# Mutating a minibinder against heme-binding protein 1

The target is heme-binding protein 1 from Osteoglossocephalai.

Target sequence: MFNMLKNSLFGNTEDTEYKLLSSETKNGVRYEVRRYDAAKYASISSEGRSYDQVTGELVRKLLMYIGGSNEQGEAMGIAFPIIIAVYPRNDGVLSRRLAAAIRIPSTYQQSPPTPTDGAISIEERPGMTVYTLQFGGFAGETEFRAEASRLTRTLGETAPFQRKQYFCCSYDPPLKPYGRRNEVWFLQEEP

Starting binder sequence: MTRFERLARRIMRNPFMGYVDKVVLEEGLIVLIRRNARLRRRLGEGSPVPSADEVVEQAEAMLDAFDEIMEERRRREEEGEGGEEEDQ

All structures here are computed models of the two proteins together, and all binding outcomes are predictions rather than measurements.

## Step 1: Y19→M and M62→A

With binder mutations Y19→M and M62→A, predicted affinity is much higher than at the start. In helix 2, Y19 rests against target G56, which methionine only grazes. In helix 3, alanine trades the contacts of M62 with target L5 and L175 for one with M1, while binder L32 gains target S8. Less bulk may let the helices settle better, though neither mutation is tested alone. This variant becomes the template, the design on which further mutations are made.

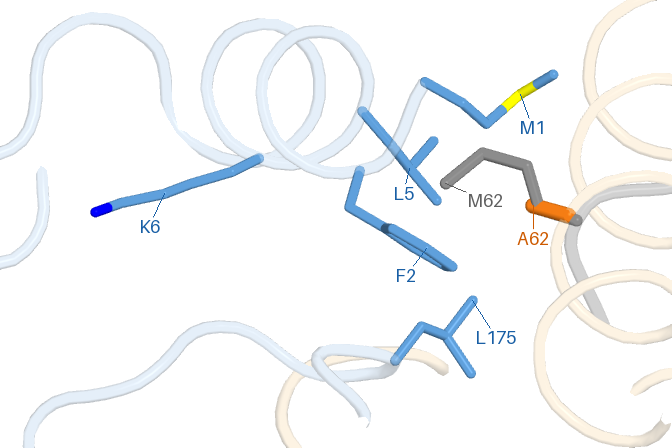
M62→A near target M1, L5 and L175, with the old side chain gray, the new one orange and target residues blue. The close-ups each come from a single predicted structure, whose polar contacts are dashed; the text goes by what most predictions agree on, which may be fewer bonds.

## Step 2: V20→I and G28→Q

The helix 2 mutations V20→I and G28→Q are predicted to be beneficial together. Isoleucine keeps valine's contact with target V59 and also reaches I84. Whereas glycine only brushes target L9 and F10, glutamine hydrogen-bonds to the L9 backbone and lies against F10 and I78. Both larger side chains plausibly fill unused space, and both enter the template.

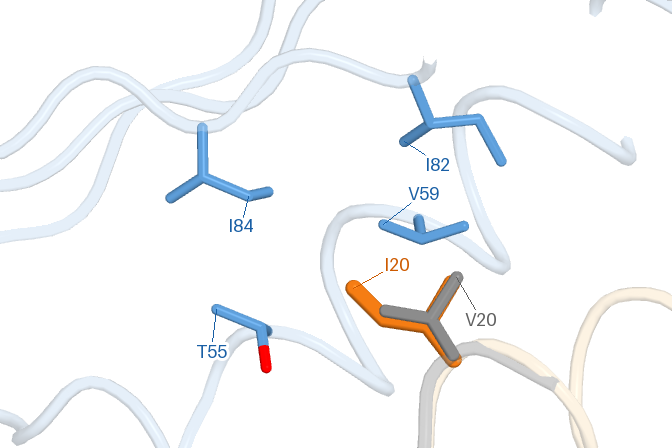
V20→I among target T55, V59, I82 and I84.

## Step 3: S47→T and D67→N

Combining S47→T with D67→N is predicted to be neutral. Neither loop position 47 nor helix 3 position 67 has a lasting contact with the target, before or after, which probably explains the tolerance. Binder L63 loses target L175 at no evident cost. The template is unchanged.

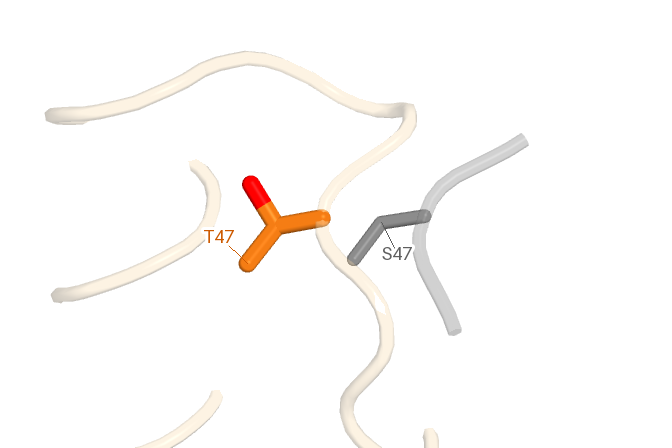
S47→T, with no target residue near enough to be drawn.

## Step 4: V23→N and D87→K

Predicted affinity is much lower with V23→N and D87→K. In the template, V23 of helix 2 sits against target G56, V59 and R60, and loop residue D87 hydrogen-bonds to the backbone of target G179. The variant cannot be placed reliably, so its contacts are unknown. A polar amide may suit valine's snug site poorly, and lysine cannot accept a hydrogen bond as aspartate can. Neither mutation is kept.

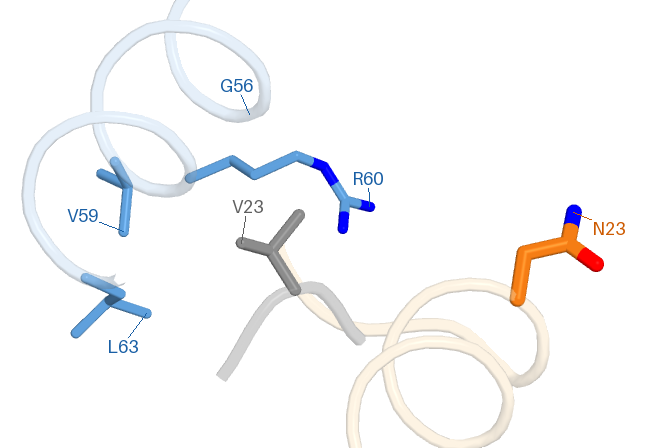
V23→N, overlaid on the template's pose, beside target G56, V59 and R60.

## Step 5: E27→D and I69→M

The pair E27→D and I69→M is computed to be strongly unfavorable. E27 in helix 2 touches target L63 and forms a salt bridge with R60; the shorter aspartate only touches R60. In helix 3, methionine adds target Y178 to the existing P177 contact. However, the binder shifts, and its E26 also loses a salt bridge to target R60. Lost charge pairing is a likely cause, and the template stands.

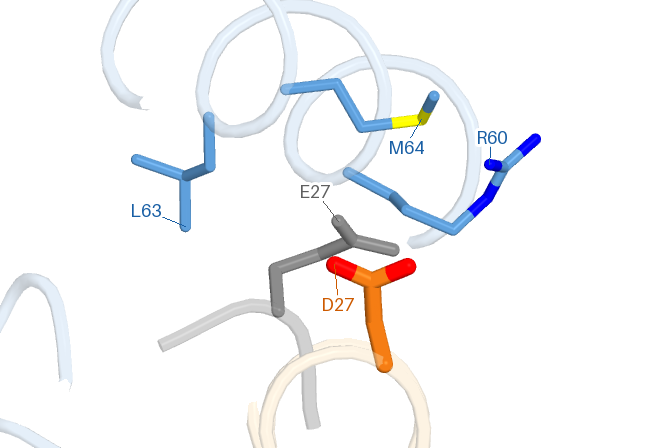
E27→D beside target R60, L63 and M64.

## Step 6: A62→E and F66→I

In helix 3, A62→E with F66→I is predicted to be strongly deleterious. F66 spans target F138, L175 and P177, but isoleucine misses F138. Glutamate retains alanine's contact with target F2 and adds L175, bringing a charge between hydrophobic side chains. Either that charge or the missing aromatic ring could be responsible. Both mutations are discarded.

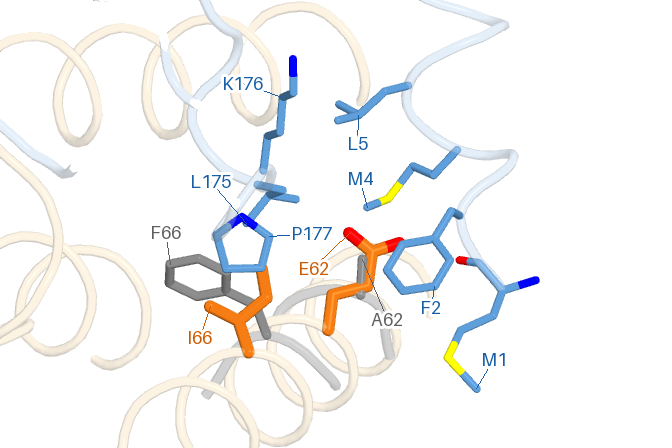
F66→I and A62→E near target F2, L175 and P177.

## Step 7: E26→K and D87→G

Introducing E26→K and D87→G gives much lower predicted affinity. Neither new residue holds a contact with the target. The salt bridge from E26 in helix 2 to target R60 disappears, as do the bridge from binder E27 and the hydrogen bond from binder D87 to target G179. Lysine may repel the arginine, although the loop mutation could also contribute. The template is retained.

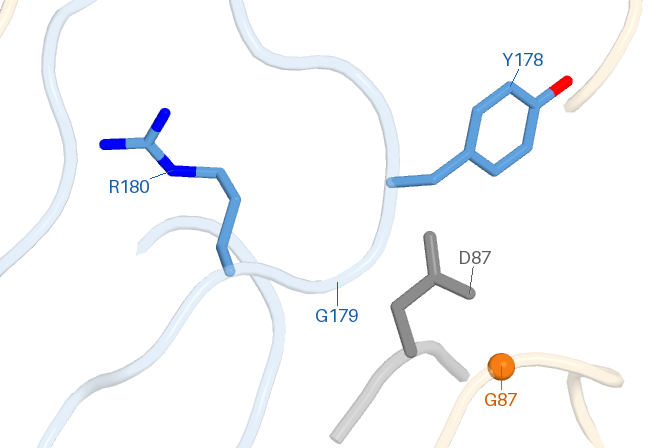
D87→G near target Y178, G179 and R180.

## Step 8: I20→V and F66→S

Together, I20→V and F66→S are computed to be highly unfavorable. Valine stays on target V59 and exchanges I84 for I82. Serine keeps target P177 but gives up F138 and L175. Binder F16 and M17 pick up target F138, as they do in step 6, but apparently cannot stand in for the ring at position 66. The variant is set aside.

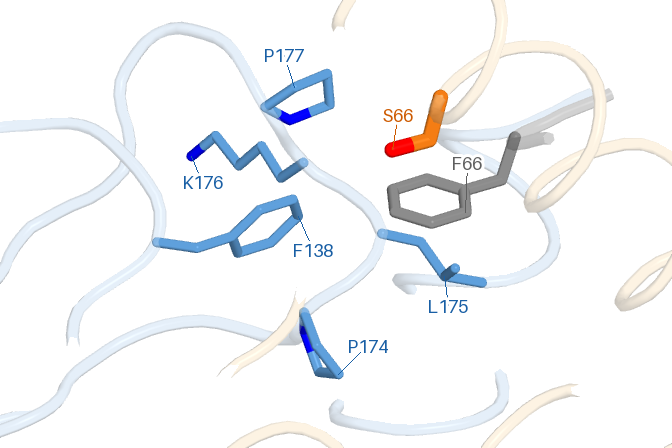
F66→S facing target F138, L175 and P177.

## Step 9: M12→Q and E27→Y

For M12→Q plus E27→Y, predicted affinity is far below the template's. Position 12 in helix 1 loses only a glancing contact with target R60. Tyrosine lies against target L63 and M64 but abandons the R60 salt bridge. Alongside step 5, this suggests that position 27 needs both negative charge and reach. Neither mutation is carried forward.

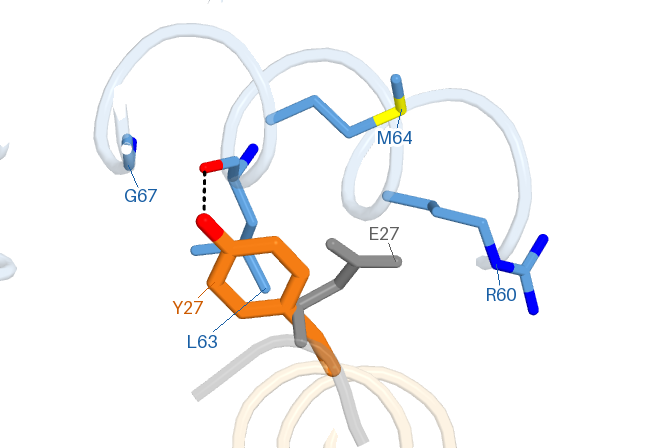
E27→Y among target R60, L63, M64 and G67.

## Step 10: I20→M and A62→W

Mutations I20→M and A62→W are predicted to be highly deleterious as a pair. Methionine holds target V59 but loses I84. Tryptophan extends beyond target F2 to L5, K6 and L175, yet binder V23 loses target V59 and binder E26 loses its salt bridge. Bulk at position 62 may disturb the seating of helix 2. The template remains as before.

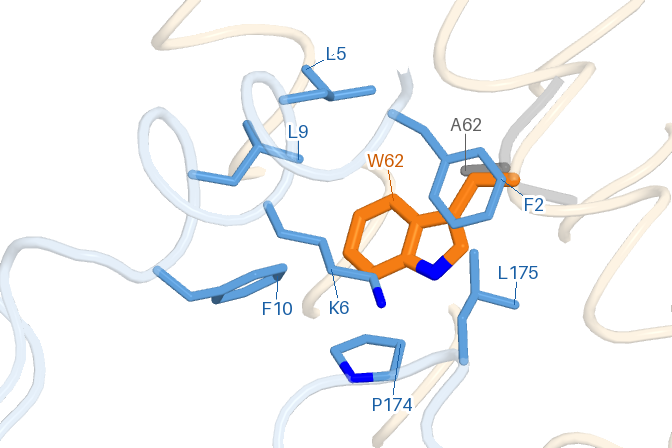
A62→W near target F2, L5, K6 and L175.

## Step 11: E26→I and L29→K

Much lower predicted affinity follows from E26→I and L29→K in helix 2. In the template, E26 pairs with target R60 and binder L29 rests on target L9. The variant's model is too uncertain to assign contacts. Presumably, removing an acid beside arginine, placing a charge beside leucine, or both, spoils the match. The pair is dropped.

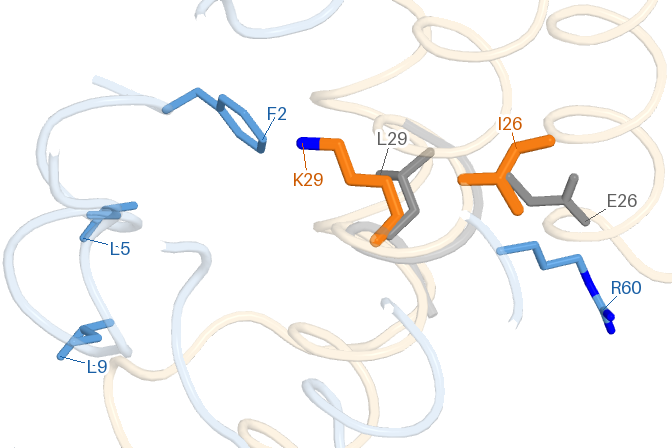
L29→K and E26→I with target F2, L5, L9 and R60.

## Step 12: G18→T and R73→W

The combination of G18→T and R73→W is computed to be favorable. In the loop before helix 2, threonine settles against target F138, which glycine hardly reaches. In helix 3, tryptophan replaces arginine's hydrogen bond to the target P177 backbone with packing against Y178. Binder M19 gains target D52 and G56, while binder I20 trades target V59 for I82. Better coverage of the two aromatic rings may explain the gain. Both mutations join the template.

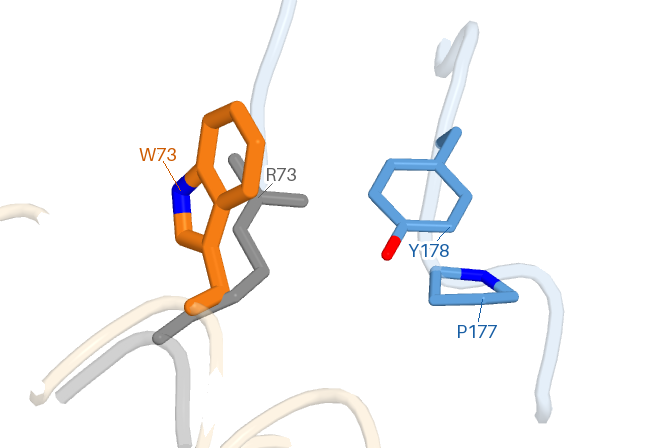
R73→W beside target P177 and Y178.

## Step 13: D21→R and F66→N

Against the new template, D21→R with F66→N is predicted to be strongly deleterious. D21 in helix 2 normally touches target P174 and forms a salt bridge with R180. No dependable arrangement emerges for the variant, but arginine would put like charges together, and asparagine would remove the ring that covers target F138, L175 and P177. Neither is adopted.

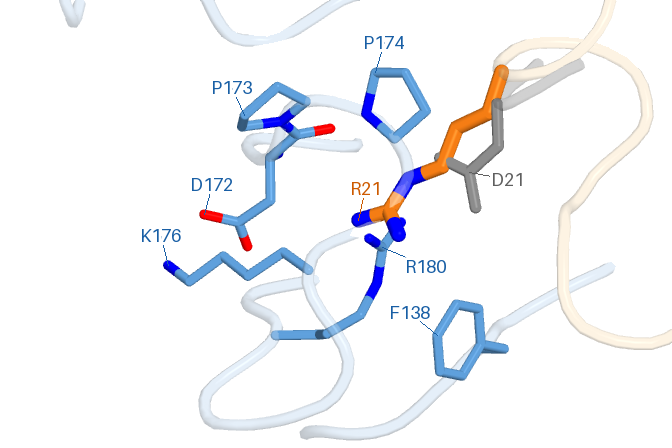
D21→R, overlaid on the template's pose, near target D172, P174 and R180.

## Step 14: Q28→I and M70→H

With Q28→I and M70→H, predicted affinity is far lower. Isoleucine touches target L9, F10 and P174 but forfeits I78 and the hydrogen bond to the L9 backbone. In helix 3, M70 lies against target F138 and P177; histidine keeps F138 and hydrogen-bonds to the P177 backbone. The cost may come from losing glutamine's bond or from making position 70 more polar. The template keeps Q28 and M70.

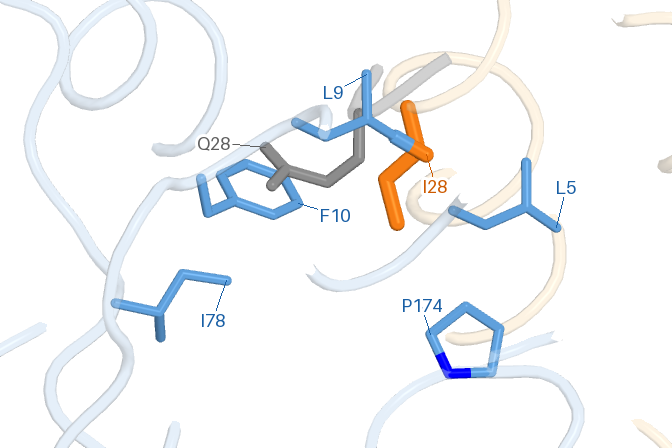
Q28→I among target L9, F10, I78 and P174.

## Step 15: D64→S and W73→E

Predicted affinity is about the same after D64→S and W73→E in helix 3. Position 64 makes no persistent target contact in either form. Glutamate, like tryptophan, lies against target Y178, and it adds a hydrogen bond to that residue. Position 73 therefore seems not to require an aromatic ring. The template is left unchanged.

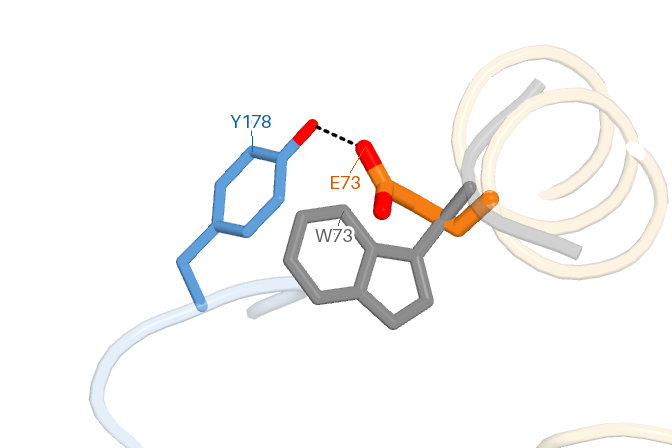
W73→E beside target Y178.

## Step 16: M19→Y and V31→T

In helix 2, M19→Y with V31→T is computed to be unfavorable. Position 19 still touches target D52 and G56, and position 31 still touches target G67. Elsewhere, binder I20 exchanges target I82 for V59 and helix 3 gains some packing, so the contacts do not readily explain the decline. Neither mutation is kept.

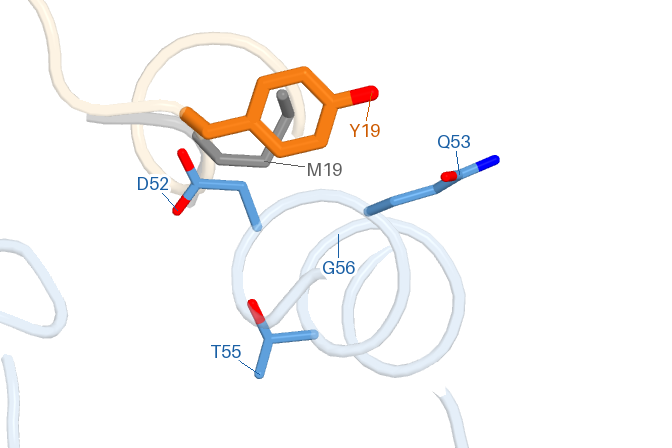
M19→Y near target D52, Q53, T55 and G56.

## The resulting design

The best design is the template from step 12, carrying G18→T, Y19→M, V20→I, G28→Q, M62→A and R73→W. Its interface is modeled with confidence, and its predicted affinity is much higher than that of the starting binder.

Final binder sequence: MTRFERLARRIMRNPFMTMIDKVVLEEQLIVLIRRNARLRRRLGEGSPVPSADEVVEQAEAALDAFDEIMEEWRRREEEGEGGEEEDQ

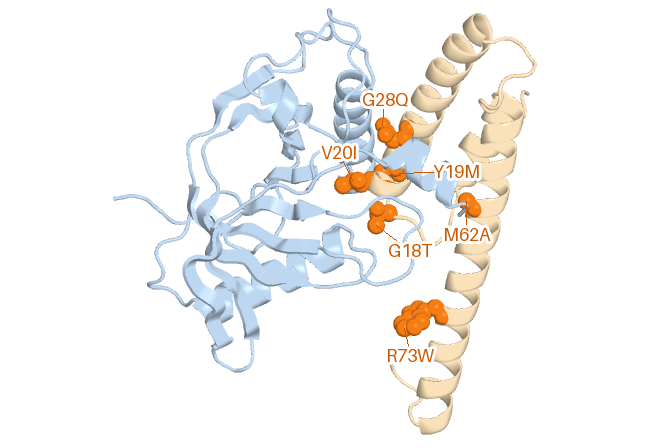
The final complex, with the target pale blue, the binder pale orange and side chains that differ from the start as orange spheres.

## What this target wants from a binder

Because the mutations come in pairs, preferences at single positions are inferences. Along binder helix 2, the predictions favor acids facing the target's arginines: glutamates at 26 and 27 for R60, and aspartate at 21 for R180. They also favor nonpolar packing by binder M19, I20, V23 and L29, with V24, L25, V31 and L32 completing that surface. Glutamine at 28 combines packing with a hydrogen bond to the target L9 backbone.

On helix 3, the predictions favor a small residue at 62, phenylalanine at 66 and methionine at 70, the last two covering target F138 and P177. Binder T18 adds to the packing on that phenylalanine, and either tryptophan or glutamate at 73 can engage target Y178.

The models argue against bulk or charge at binder position 62, smaller or polar replacements for F66, polar or charged residues at 23 and 29, and removing, shortening or reversing the acids that form the salt bridges.